Interface mutations in a nanobody designed against a CHAD domain-containing protein

The target, a CHAD domain-containing protein from Dulcicalothrix desertica, possibly a single domain of it: MTSTTLLRSYLRGMTKLQIEQSLDSNYEVLHSLRKQAKRLRSQMELFTEFYGSNYAEHLTEVKNVQNILGEIYNSDVLEDWLIDVFGKDFTENLPTLTNLLVDKRHQLWQQWVLTRKHHTQSDKRNQMYLAILHQL

The starting nanobody (VHH): DVQLVESGGGLVQPGGSLRLSCAASGDTFISKVNGWYRQAPGKQRELVATIRTLLPPAYADSVKGRFTISRDNAKNTVYLQMNSLRPEDTAVYYCNAIGPRRGGIRPDYWGQGTLVTVSS

Computed backbone of the complex, before any changes:
């Protein structure tokens, strides 16, 4: 898969989330986007020392997307595990852990909303396209 | 198997109120996320509200401040309180339940729908 193909897939996935985002029922779309971000990051890391500081800055932004989506994914998996082990009433049985998870998930969602908005701006997408594909 | 049954729909005047219920029955189902969706004739189904254990309820902008989703885990029932109803709220309302992922599968169940008509 070429760098151009990976970048287009990543940016399309970011836009699709804006259109199809449900408040928590679109888990599979977020997981797919996390995988796309990972693939793009891995491809970009192969060329970091060749392309300078502007490229490295965009790589950091893709890393941030991958990290935020990874934490959201991990939180969702942990919830599934808690339900499986303790049942649907785990929040009553584990109130301290529940409060920590609620706070963390709220933080992550707020970070995600801002990060996604930043990445879907048209000038930002054009800047990423030029930086990653080396318009030399 | 799991069955979701909506009730509480009907005809109401603008400004009125209705309370929808969604009762889950069947095997040992554990709901992770519950939602209410609606579909007006000729339009796409749209999300109205969701509730889950680790986040506060969330609402579509068109219903914020007027609708309240709640859940009674002891009764396996989800509610949608609809106040200050408007003609544009007229739709078939569907409840949705999503369970924890198991074996690569995330269970996703829908009710049959209940009609809400807001008309003078």
């Amino acid at each position: 898969m070429t760098s151009t193909t990976l970048l287009r897939s990543y940016l399309r996935g970011m836009t699709k989330l804006q259109i199809e985002q449900s408040l928590d029922s679109n888990y599979e779309v977020l997981h797919s986007l996390r995988k796309q971000a990972k693939r793009l990051r891995s491809q970009m890391e192969l060329f970091t020392e060749f392309y300078g500081s502007n490229y490295a800055e965009h790589l950091t932004e893709v890393k941030n997307v991958q990290n935020i989506l990874g934490e959201i994914y991990n939180s969702d998996v942990l919830e599934d595990w808690l339900i499986d082990v303790f049942g649907k009433d785990f929040t009553e049985n584990l109130p301290t852990l529940t409060n920590l998870l609620v706070d963390k998930r709220h933080q992550l969602w707020q970070q995600w909303v801002l990060t996604r908005k930043h990445h879907t701006q048209s000038d930002k997408r054009n800047q990423m396209y030029l930086a990653i594909l080396h318009q030399l | 198997d799991v069955q979701l049954v909506e009730s509480g729909g009907g005809l109401v005047q603008p400004g009125g109120s209705l309370r929808l219920s969604c009762a889950a029955s069947g095997d040992t189902f554990i709901s992770k996320v519950n939602g209410w969706y609606r579909q007006a004739p000729g339009k796409q189904r749209e999300l109205v509200a969701t509730i889950r254990t680790l986040l506060p309820p969330a609402y579509a902008d068109s219903v914020k401040g007027r609708f309240t989703i709640s859940r009674d885990n002891a009764k396996n029932t989800v509610y949608l309180q609809m106040n200050s109803l408007r003609p544009e709220d007229t739709a078939v309302y569907y409840c949705n339940a999503i369970g924890p992922r198991r074996g690569g599968i995330r269970p996703d169940y829908w009710g049959q729908g209940t009609l809400v008509t807001v008309s003078s």

The site is largely helical. It includes an acidic stretch of the target (Asp76, Glu79, Asp80 and Asp84), a nonpolar patch (Phe90, Leu101 and Val102) near Arg105, and a loop carrying Asp24 that leads to Tyr27 and Glu28. The nanobody meets it with all three CDR loops and part of its framework. Residues are numbered sequentially along each chain, without an antibody numbering scheme.

All structures and binding effects described here are computed, and none has been measured. Each round mutates the template, meaning the best nanobody so far, initially the starting sequence.

Round 1 changes arginine 102 to methionine in CDR3, where the arginine forms a salt bridge with target Asp84. In this variant, the predicted bond with the target is about as strong as in the template, which stays. Methionine finds no steady partner, and binder Arg101 loses its backbone hydrogen bond to target Asp80. The salt bridge appears to contribute little.

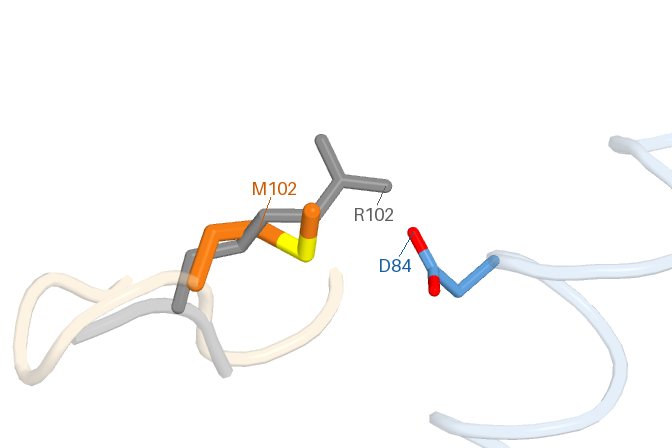
Arginine 102 to methionine beside target Asp84, with the old side chain gray, the new one orange and target residues blue. These views use one predicted model apiece and draw its polar contacts as dashes; a bond that most other predictions lack is treated as absent in the text.

Round 2 changes arginine 52 to lysine, leucine 55 to isoleucine and arginine 101 to tyrosine. In CDR2, Arg52 pairs with target Asp24, Asp76 and Glu79, while Leu55 rests on target Arg105. In CDR3, Arg101 touches target Tyr27, Glu28 and Asp80. Relative to the template, predicted binding deteriorates, and the mutations are dropped. The variant cannot be placed reliably on the target. Lysine keeps the charge but may not bridge several carboxylates as arginine does, although any of the mutations could be responsible.

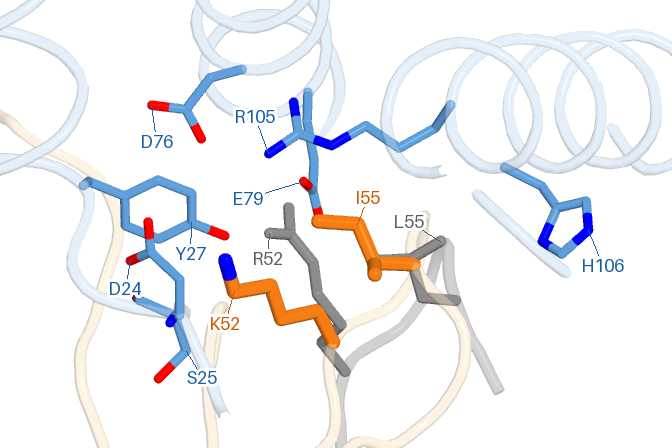
Arginine 52 to lysine and leucine 55 to isoleucine, with target Asp24, Asp76, Glu79 and Arg105.

Round 3 changes leucine 55 to threonine and alanine 58 to valine in CDR2. The leucine lies against target Arg105, and the alanine has no stable contact. Predicted affinity stays roughly level, leaving the template in place. Thr55 still touches Arg105 and adds a hydrogen bond to target Asp24, while Val58 reaches target Ser22. Binder Arg101 leaves target Tyr27, which may offset these additions.

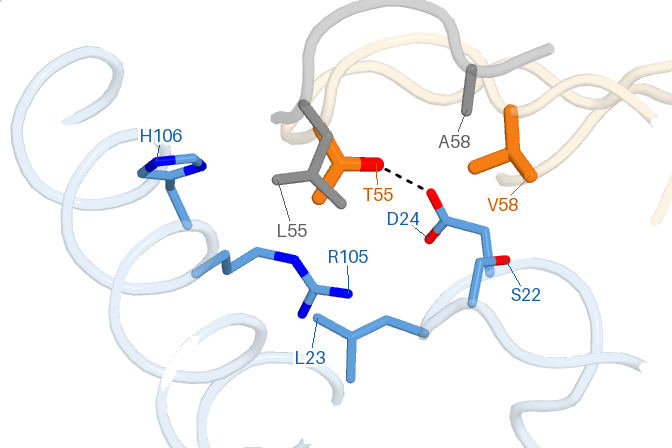
Leucine 55 to threonine and alanine 58 to valine, with target Ser22, Asp24 and Arg105.

Round 4 changes valine 33 to phenylalanine, leucine 55 to arginine and proline 100 to asparagine. Val33 in CDR1 touches target Asp24, Leu55 touches target Arg105, and Pro100 in CDR3 sits against target Asp80 and Ile83. The variant's computed affinity seems about the same as the template's, and it is not adopted. Phe33 meets target Ser25, and Asn100 adds hydrogen bonds to target Asp80 and Asp84. Arg55 pairs with target Asp24, Asp76 and Glu79 but lies near the like-charged Arg105. Binder Lys32 and Arg52 lose their bridges to Asp76 and Glu79, respectively, suggesting competition for the same acids.

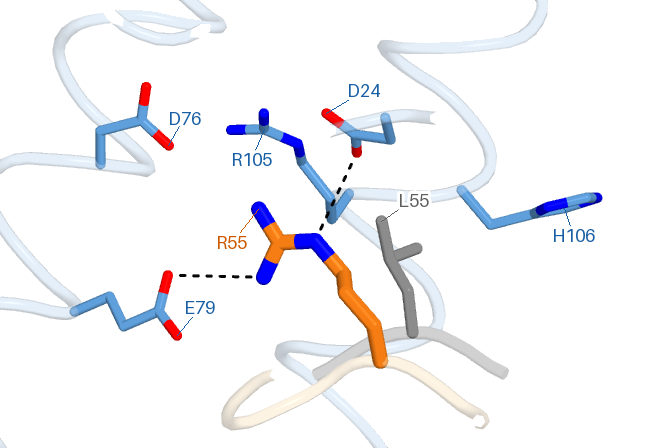
Leucine 55 to arginine, with target Asp24, Asp76, Glu79 and Arg105.

Round 5 changes lysine 32 to leucine and valine 33 to alanine in CDR1. Lys32 forms salt bridges with target Asp76 and Asp80, hydrogen-bonds to the Asp76 backbone and lies along target Glu79 and Ile83. Val33 touches target Asp24. The predicted effect is to weaken binding, so the template stands. No dependable binding geometry emerges. Removing a positive charge from acidic surroundings is a plausible cause, though the alanine may contribute.

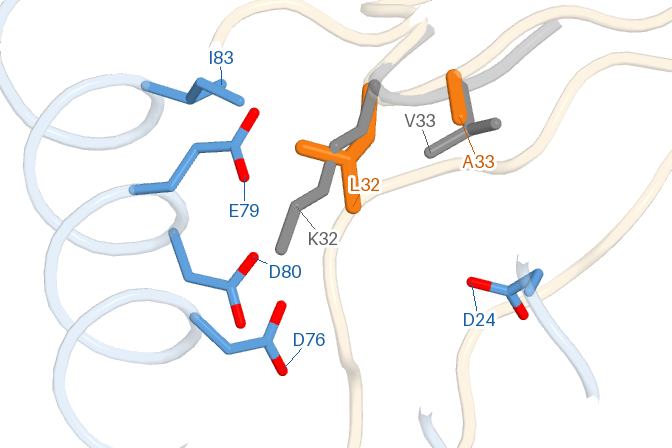
Lysine 32 to leucine and valine 33 to alanine, with target Asp24, Asp76, Glu79 and Asp80.

Round 6 changes arginine 52 to leucine, leucine 54 to isoleucine and tyrosine 59 to isoleucine in CDR2. Arg52 bridges target Asp24, Asp76 and Glu79, Leu54 nestles among target Glu79, Phe90, Leu101, Val102 and Arg105, and Tyr59 has no steady partner. The modelled bond with the target is weaker than in the template, and the variant is discarded. Its placement is uncertain. Lost charge at 52 or altered branching at 54 could each disturb the fit.

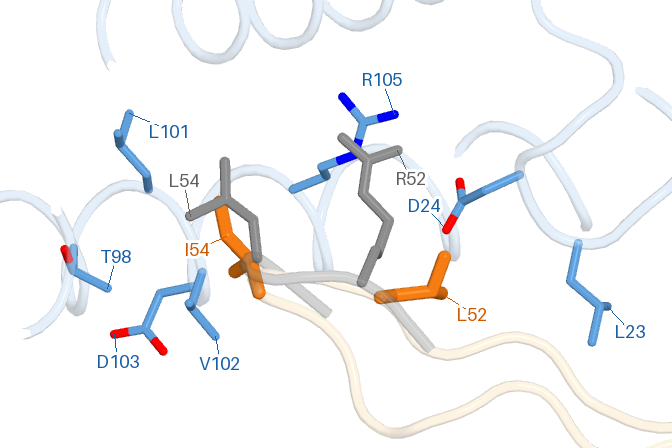
Leucine 54 to isoleucine and arginine 52 to leucine, laid onto the template's pose, with target Asp24, Leu101, Val102 and Arg105.

Round 7 changes arginine 52 to serine and aspartate 108 to glutamate. Arg52 holds its salt bridges to the target's acids, whereas Asp108 in CDR3 makes no lasting contact. Predicted binding deteriorates relative to the template, which is kept. No reliable complex is obtained. Since the other mutation is conservative, loss of the long arginine is the likelier cause, though it is not isolated.

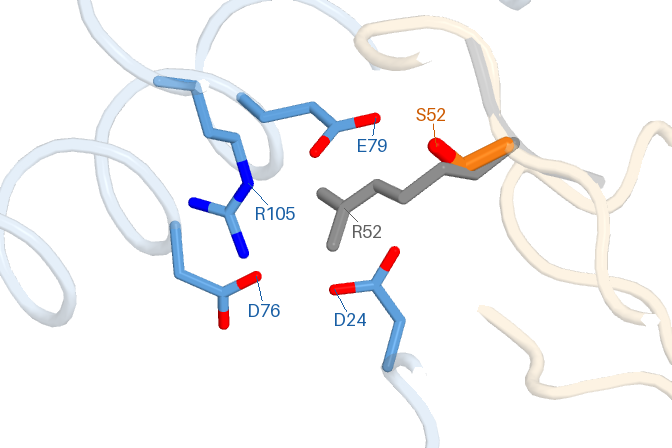
Arginine 52 to serine, laid onto the template's pose, with target Asp24, Asp76, Glu79 and Arg105.

Round 8 changes tyrosine 59 to tryptophan, at a CDR2 position without a steady target contact. Predicted affinity stays about level, and the tyrosine remains. Tryptophan also fails to engage the target, so its larger ring probably has nothing to add. Binder Arg52 loses its bridge to target Asp76 and binder Arg101 leaves target Tyr27, without evident cost.

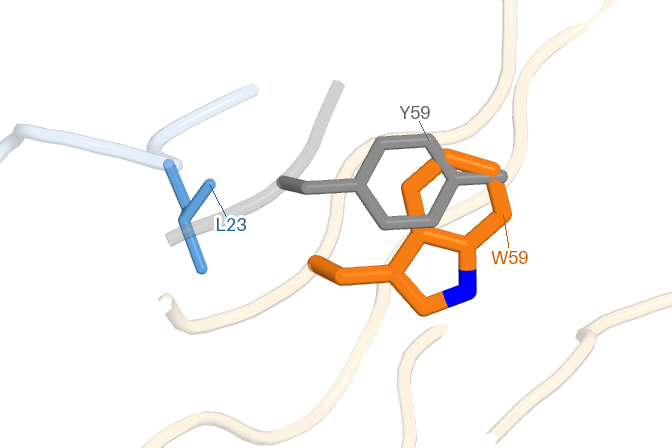
Tyrosine 59 to tryptophan, with target Leu23.

Round 9 changes leucine 55 to aspartate, replacing the side chain that rests on target Arg105. The variant's predicted affinity is higher than the template's, and it becomes the new template. Asp55 forms a salt bridge with Arg105 and a hydrogen bond to target Tyr27. Binder Arg52 gains contacts with target Ser25 and Tyr27, while binder Arg101 and Arg106 leave Tyr27. Charge complementarity is the likely explanation: leucine, threonine and arginine all touch Arg105, but none can pair with its charge.

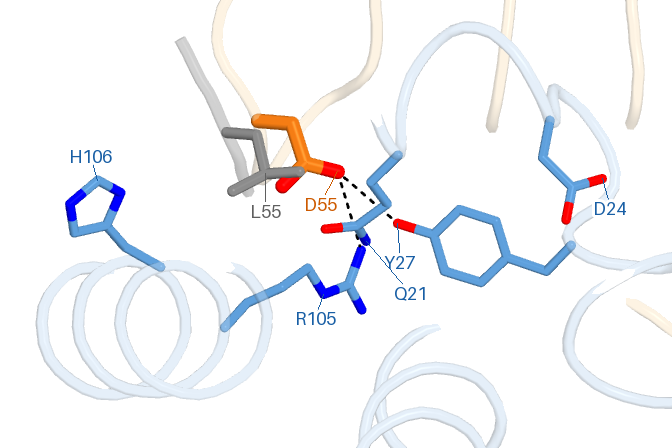
Leucine 55 to aspartate, with target Asp24, Tyr27 and Arg105.

Round 10 changes valine 33 to serine, threonine 53 to asparagine and alanine 58 to phenylalanine. In this template, Val33 touches target Ser25, Thr53 lies against target Phe90 and Thr91, and Ala58 meets target Ser22. Together the mutations are predicted to strengthen binding, and all are carried forward. Ser33 hydrogen-bonds to target Asp24, Asn53 hydrogen-bonds to target Glu79 while staying against Phe90, and Phe58 only grazes Ser22. Neutral donors plausibly suit these carboxylates, but the gain cannot be assigned to one mutation.

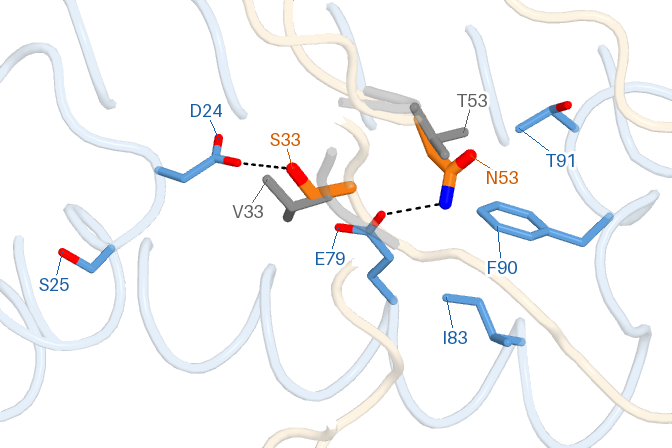
Threonine 53 to asparagine and valine 33 to serine, with target Asp24, Ser25, Glu79 and Phe90.

Round 11 changes asparagine 53 to proline and aspartate 55 to tyrosine. Asn53 contacts target Glu79 and Phe90, while Asp55 now pairs with target Arg105 and hydrogen-bonds to target Trp109. The predicted bond with the target is weaker than in the template, so neither mutation is kept. Pro53 retains only the Phe90 contact. Tyr55 spreads over target Gln21, Ser22 and Arg105, hydrogen-bonding to target Tyr27 and Arg105. This broader contact apparently does not make up for the lost salt bridge and Glu79 hydrogen bond.

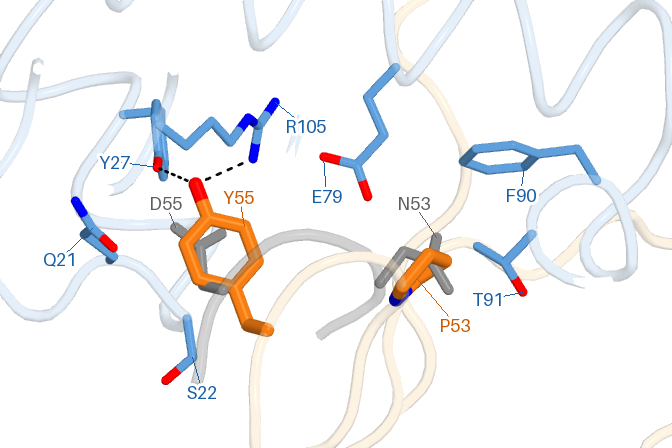
Aspartate 55 to tyrosine and asparagine 53 to proline, with target Tyr27, Glu79, Phe90 and Arg105.

Round 12 changes threonine 50 to valine in CDR2, where the threonine just brushes target Asp24. Predicted binding persists essentially unchanged, and the template stays. Valine makes no steady contact, and binder Arg52 loses its salt bridge to Asp24. Neither the hydroxyl nor that particular bridge seems essential.

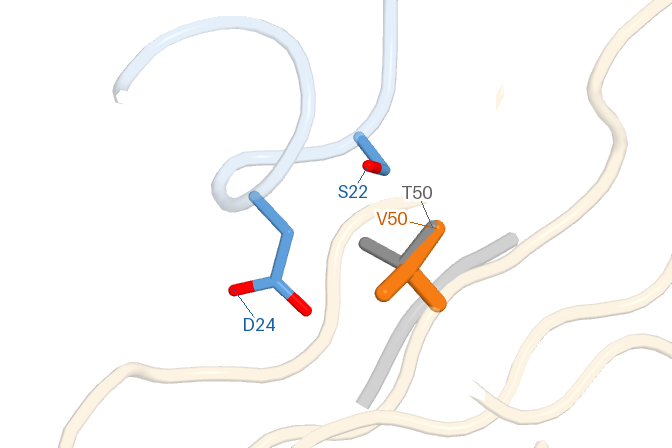
Threonine 50 to valine, with target Ser22 and Asp24.

Round 13 changes lysine 32 to threonine and leucine 54 to threonine. Lys32 engages target Asp76, Glu79, Asp80 and Ile83, and Leu54 occupies the patch around target Phe90, Leu101 and Val102. Predicted affinity falls sharply relative to the template, and the variant is dropped. It has no trustworthy bound position. Threonine probably offers too little reach and charge at 32 and too little nonpolar surface at 54, though these effects cannot be separated.

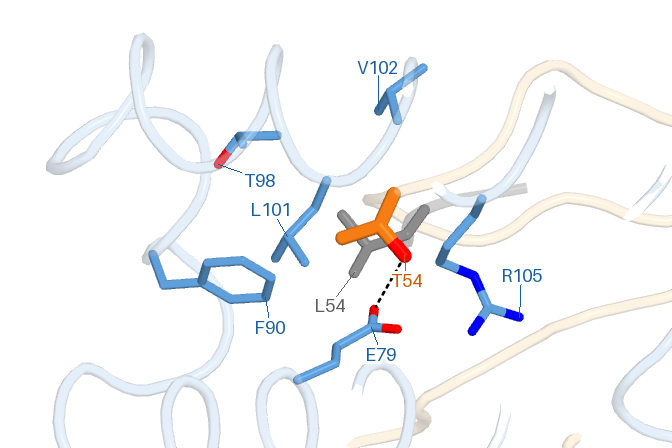
Leucine 54 to threonine, with target Phe90, Leu101, Val102 and Arg105.

Round 14 changes isoleucine 30 to aspartate in CDR1, where the isoleucine lies against target Ile83, Gly87 and Lys88. The variant's computed affinity appears much the same as the template's, and it is not adopted. Asp30 keeps these contacts and adds a hydrogen bond to the Lys88 backbone, without forming a salt bridge. The position seems to tolerate polar and nonpolar side chains alike.

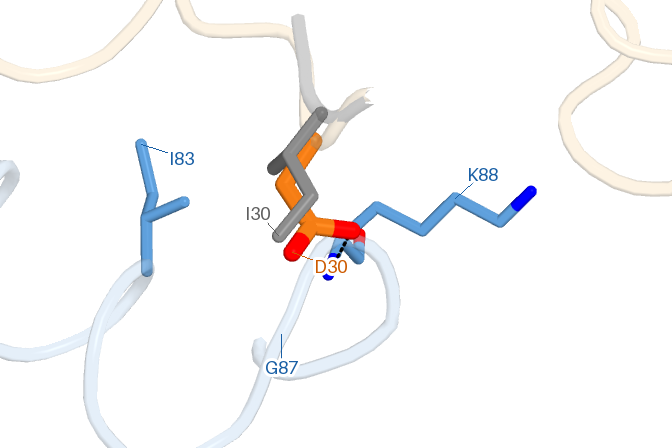
Isoleucine 30 to aspartate, with target Ile83, Gly87 and Lys88.

Round 15 changes glycine 35 to asparagine, proline 100 to methionine and arginine 101 to asparagine. Gly35 in CDR1 has no stable contact, Pro100 touches target Asp80 and Ile83, and Arg101 now bridges target Glu28, Asp76 and Asp80. The mutations are predicted to leave binding about as it is, and the template stands. Met100 keeps the proline's partners, while Asn35 and Asn101 only skim target Asp24 and Asp80, respectively. The contacts do not explain why losing the salt bridges costs so little.

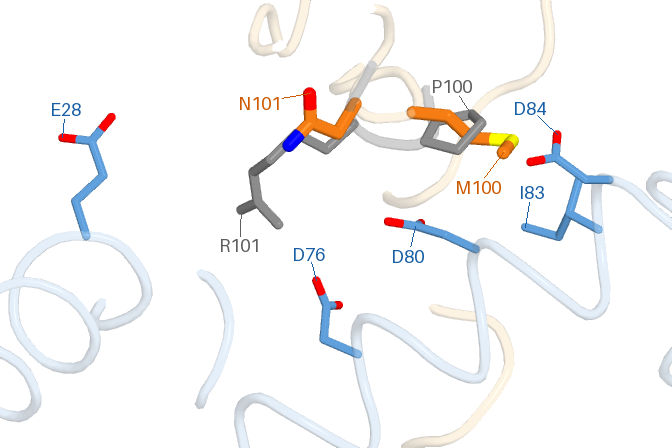
Arginine 101 to asparagine and proline 100 to methionine, with target Glu28, Asp76, Asp80 and Ile83.

Round 16 changes leucine 54 to glutamate, where the leucine sits among target Glu79, Phe90, Leu101, Val102 and Arg105. The predicted bond with the target is far weaker than in the template, and the leucine stays. The variant cannot be positioned with confidence. Despite the nearby Arg105, a carboxylate is probably costly to bury against nonpolar residues and beside Glu79. This lone mutation suggests that the patch needs a well-fitted hydrophobic side chain.

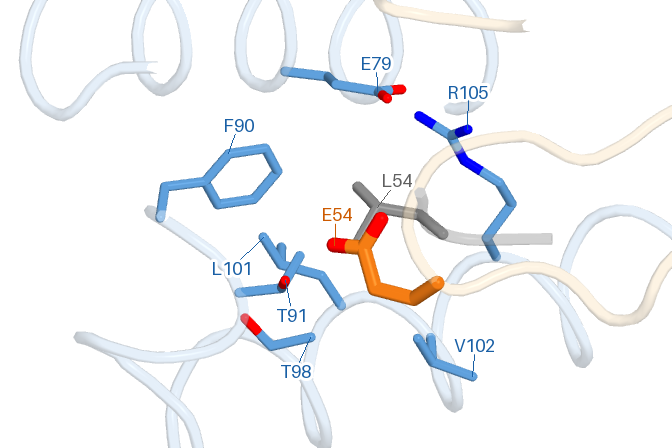
Leucine 54 to glutamate, laid onto the template's pose, with target Glu79, Phe90, Leu101, Val102 and Arg105.

Round 17 changes isoleucine 30 to asparagine and arginine 106 to tyrosine. Ile30 touches target Ile83, Gly87 and Lys88, while Arg106 in CDR3 pairs with target Glu28. Relative to the template, predicted binding improves, and both mutations are kept. Asn30 retains the isoleucine's contacts and hydrogen-bonds to the Lys88 backbone. Tyr106 lies against target Tyr27 and Glu28, hydrogen-bonds to target His31 and reaches Glu28 with a backbone hydrogen bond. Binder Lys32 trades its salt bridge with target Asp76 for one with target Glu79. Because Asp30 makes the same contacts as Asn30 without a predicted gain, the tyrosine may matter more, but neither mutation is tested alone.

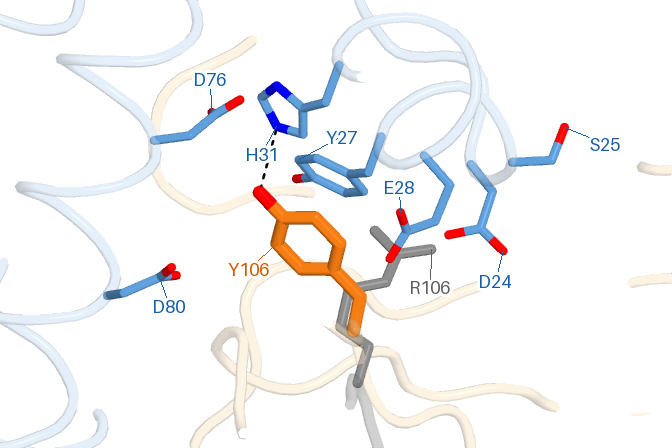
Arginine 106 to tyrosine, with target Tyr27, Glu28 and His31.

The round 17 variant is the best design overall, carrying Asn30, Ser33, Asn53, Asp55, Phe58 and Tyr106. It is predicted to bind far better than the starting nanobody, with moderate confidence in the modelled interface.

Its sequence is: DVQLVESGGGLVQPGGSLRLSCAASGDTFNSKSNGWYRQAPGKQRELVATIRNLDPPFYADSVKGRFTISRDNAKNTVYLQMNSLRPEDTAVYYCNAIGPRRGGIYPDYWGQGTLVTVSS

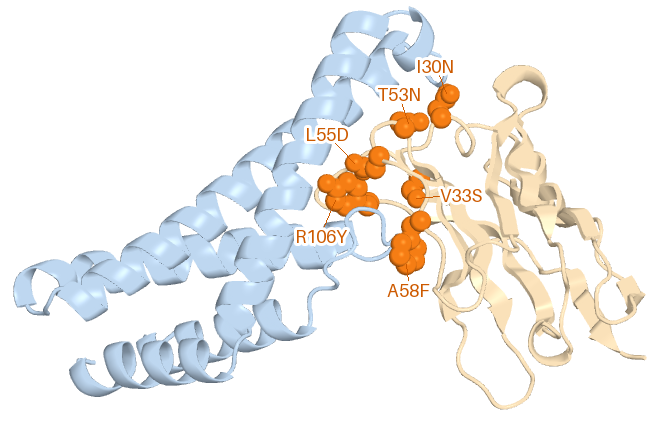
The final complex, with the target pale blue, the binder pale orange and side chains that differ from the start shown as orange spheres.

For this target, the predictions favor a binder with leucine at 54 against the target's Phe90, Leu101 and Val102, and aspartate at 55 paired with target Arg105. Single mutations support both choices. They also favor lysine at 32, facing the target's acidic stretch, and arginine at 52, although both are only ever replaced alongside other residues. In the final model, Arg52 lies against target Ser22 and Tyr27 without its earlier salt bridges, so its value may depend on shape as well as charge.

Around this core, the predictions favor neutral hydrogen-bond donors at 33 and 53, facing target Asp24 and Glu79, and tyrosine at 106 beside target Tyr27, Glu28 and His31, each supported only in combination. Binder positions 30, 50, 59 and 100 to 102 appear more tolerant, and another arginine aimed at the target's acids brings no evident gain. The changes to avoid are a charged or polar residue at 54, replacement of Lys32 or Arg52, and giving up Asp55 and Asn53 together for broader uncharged contact.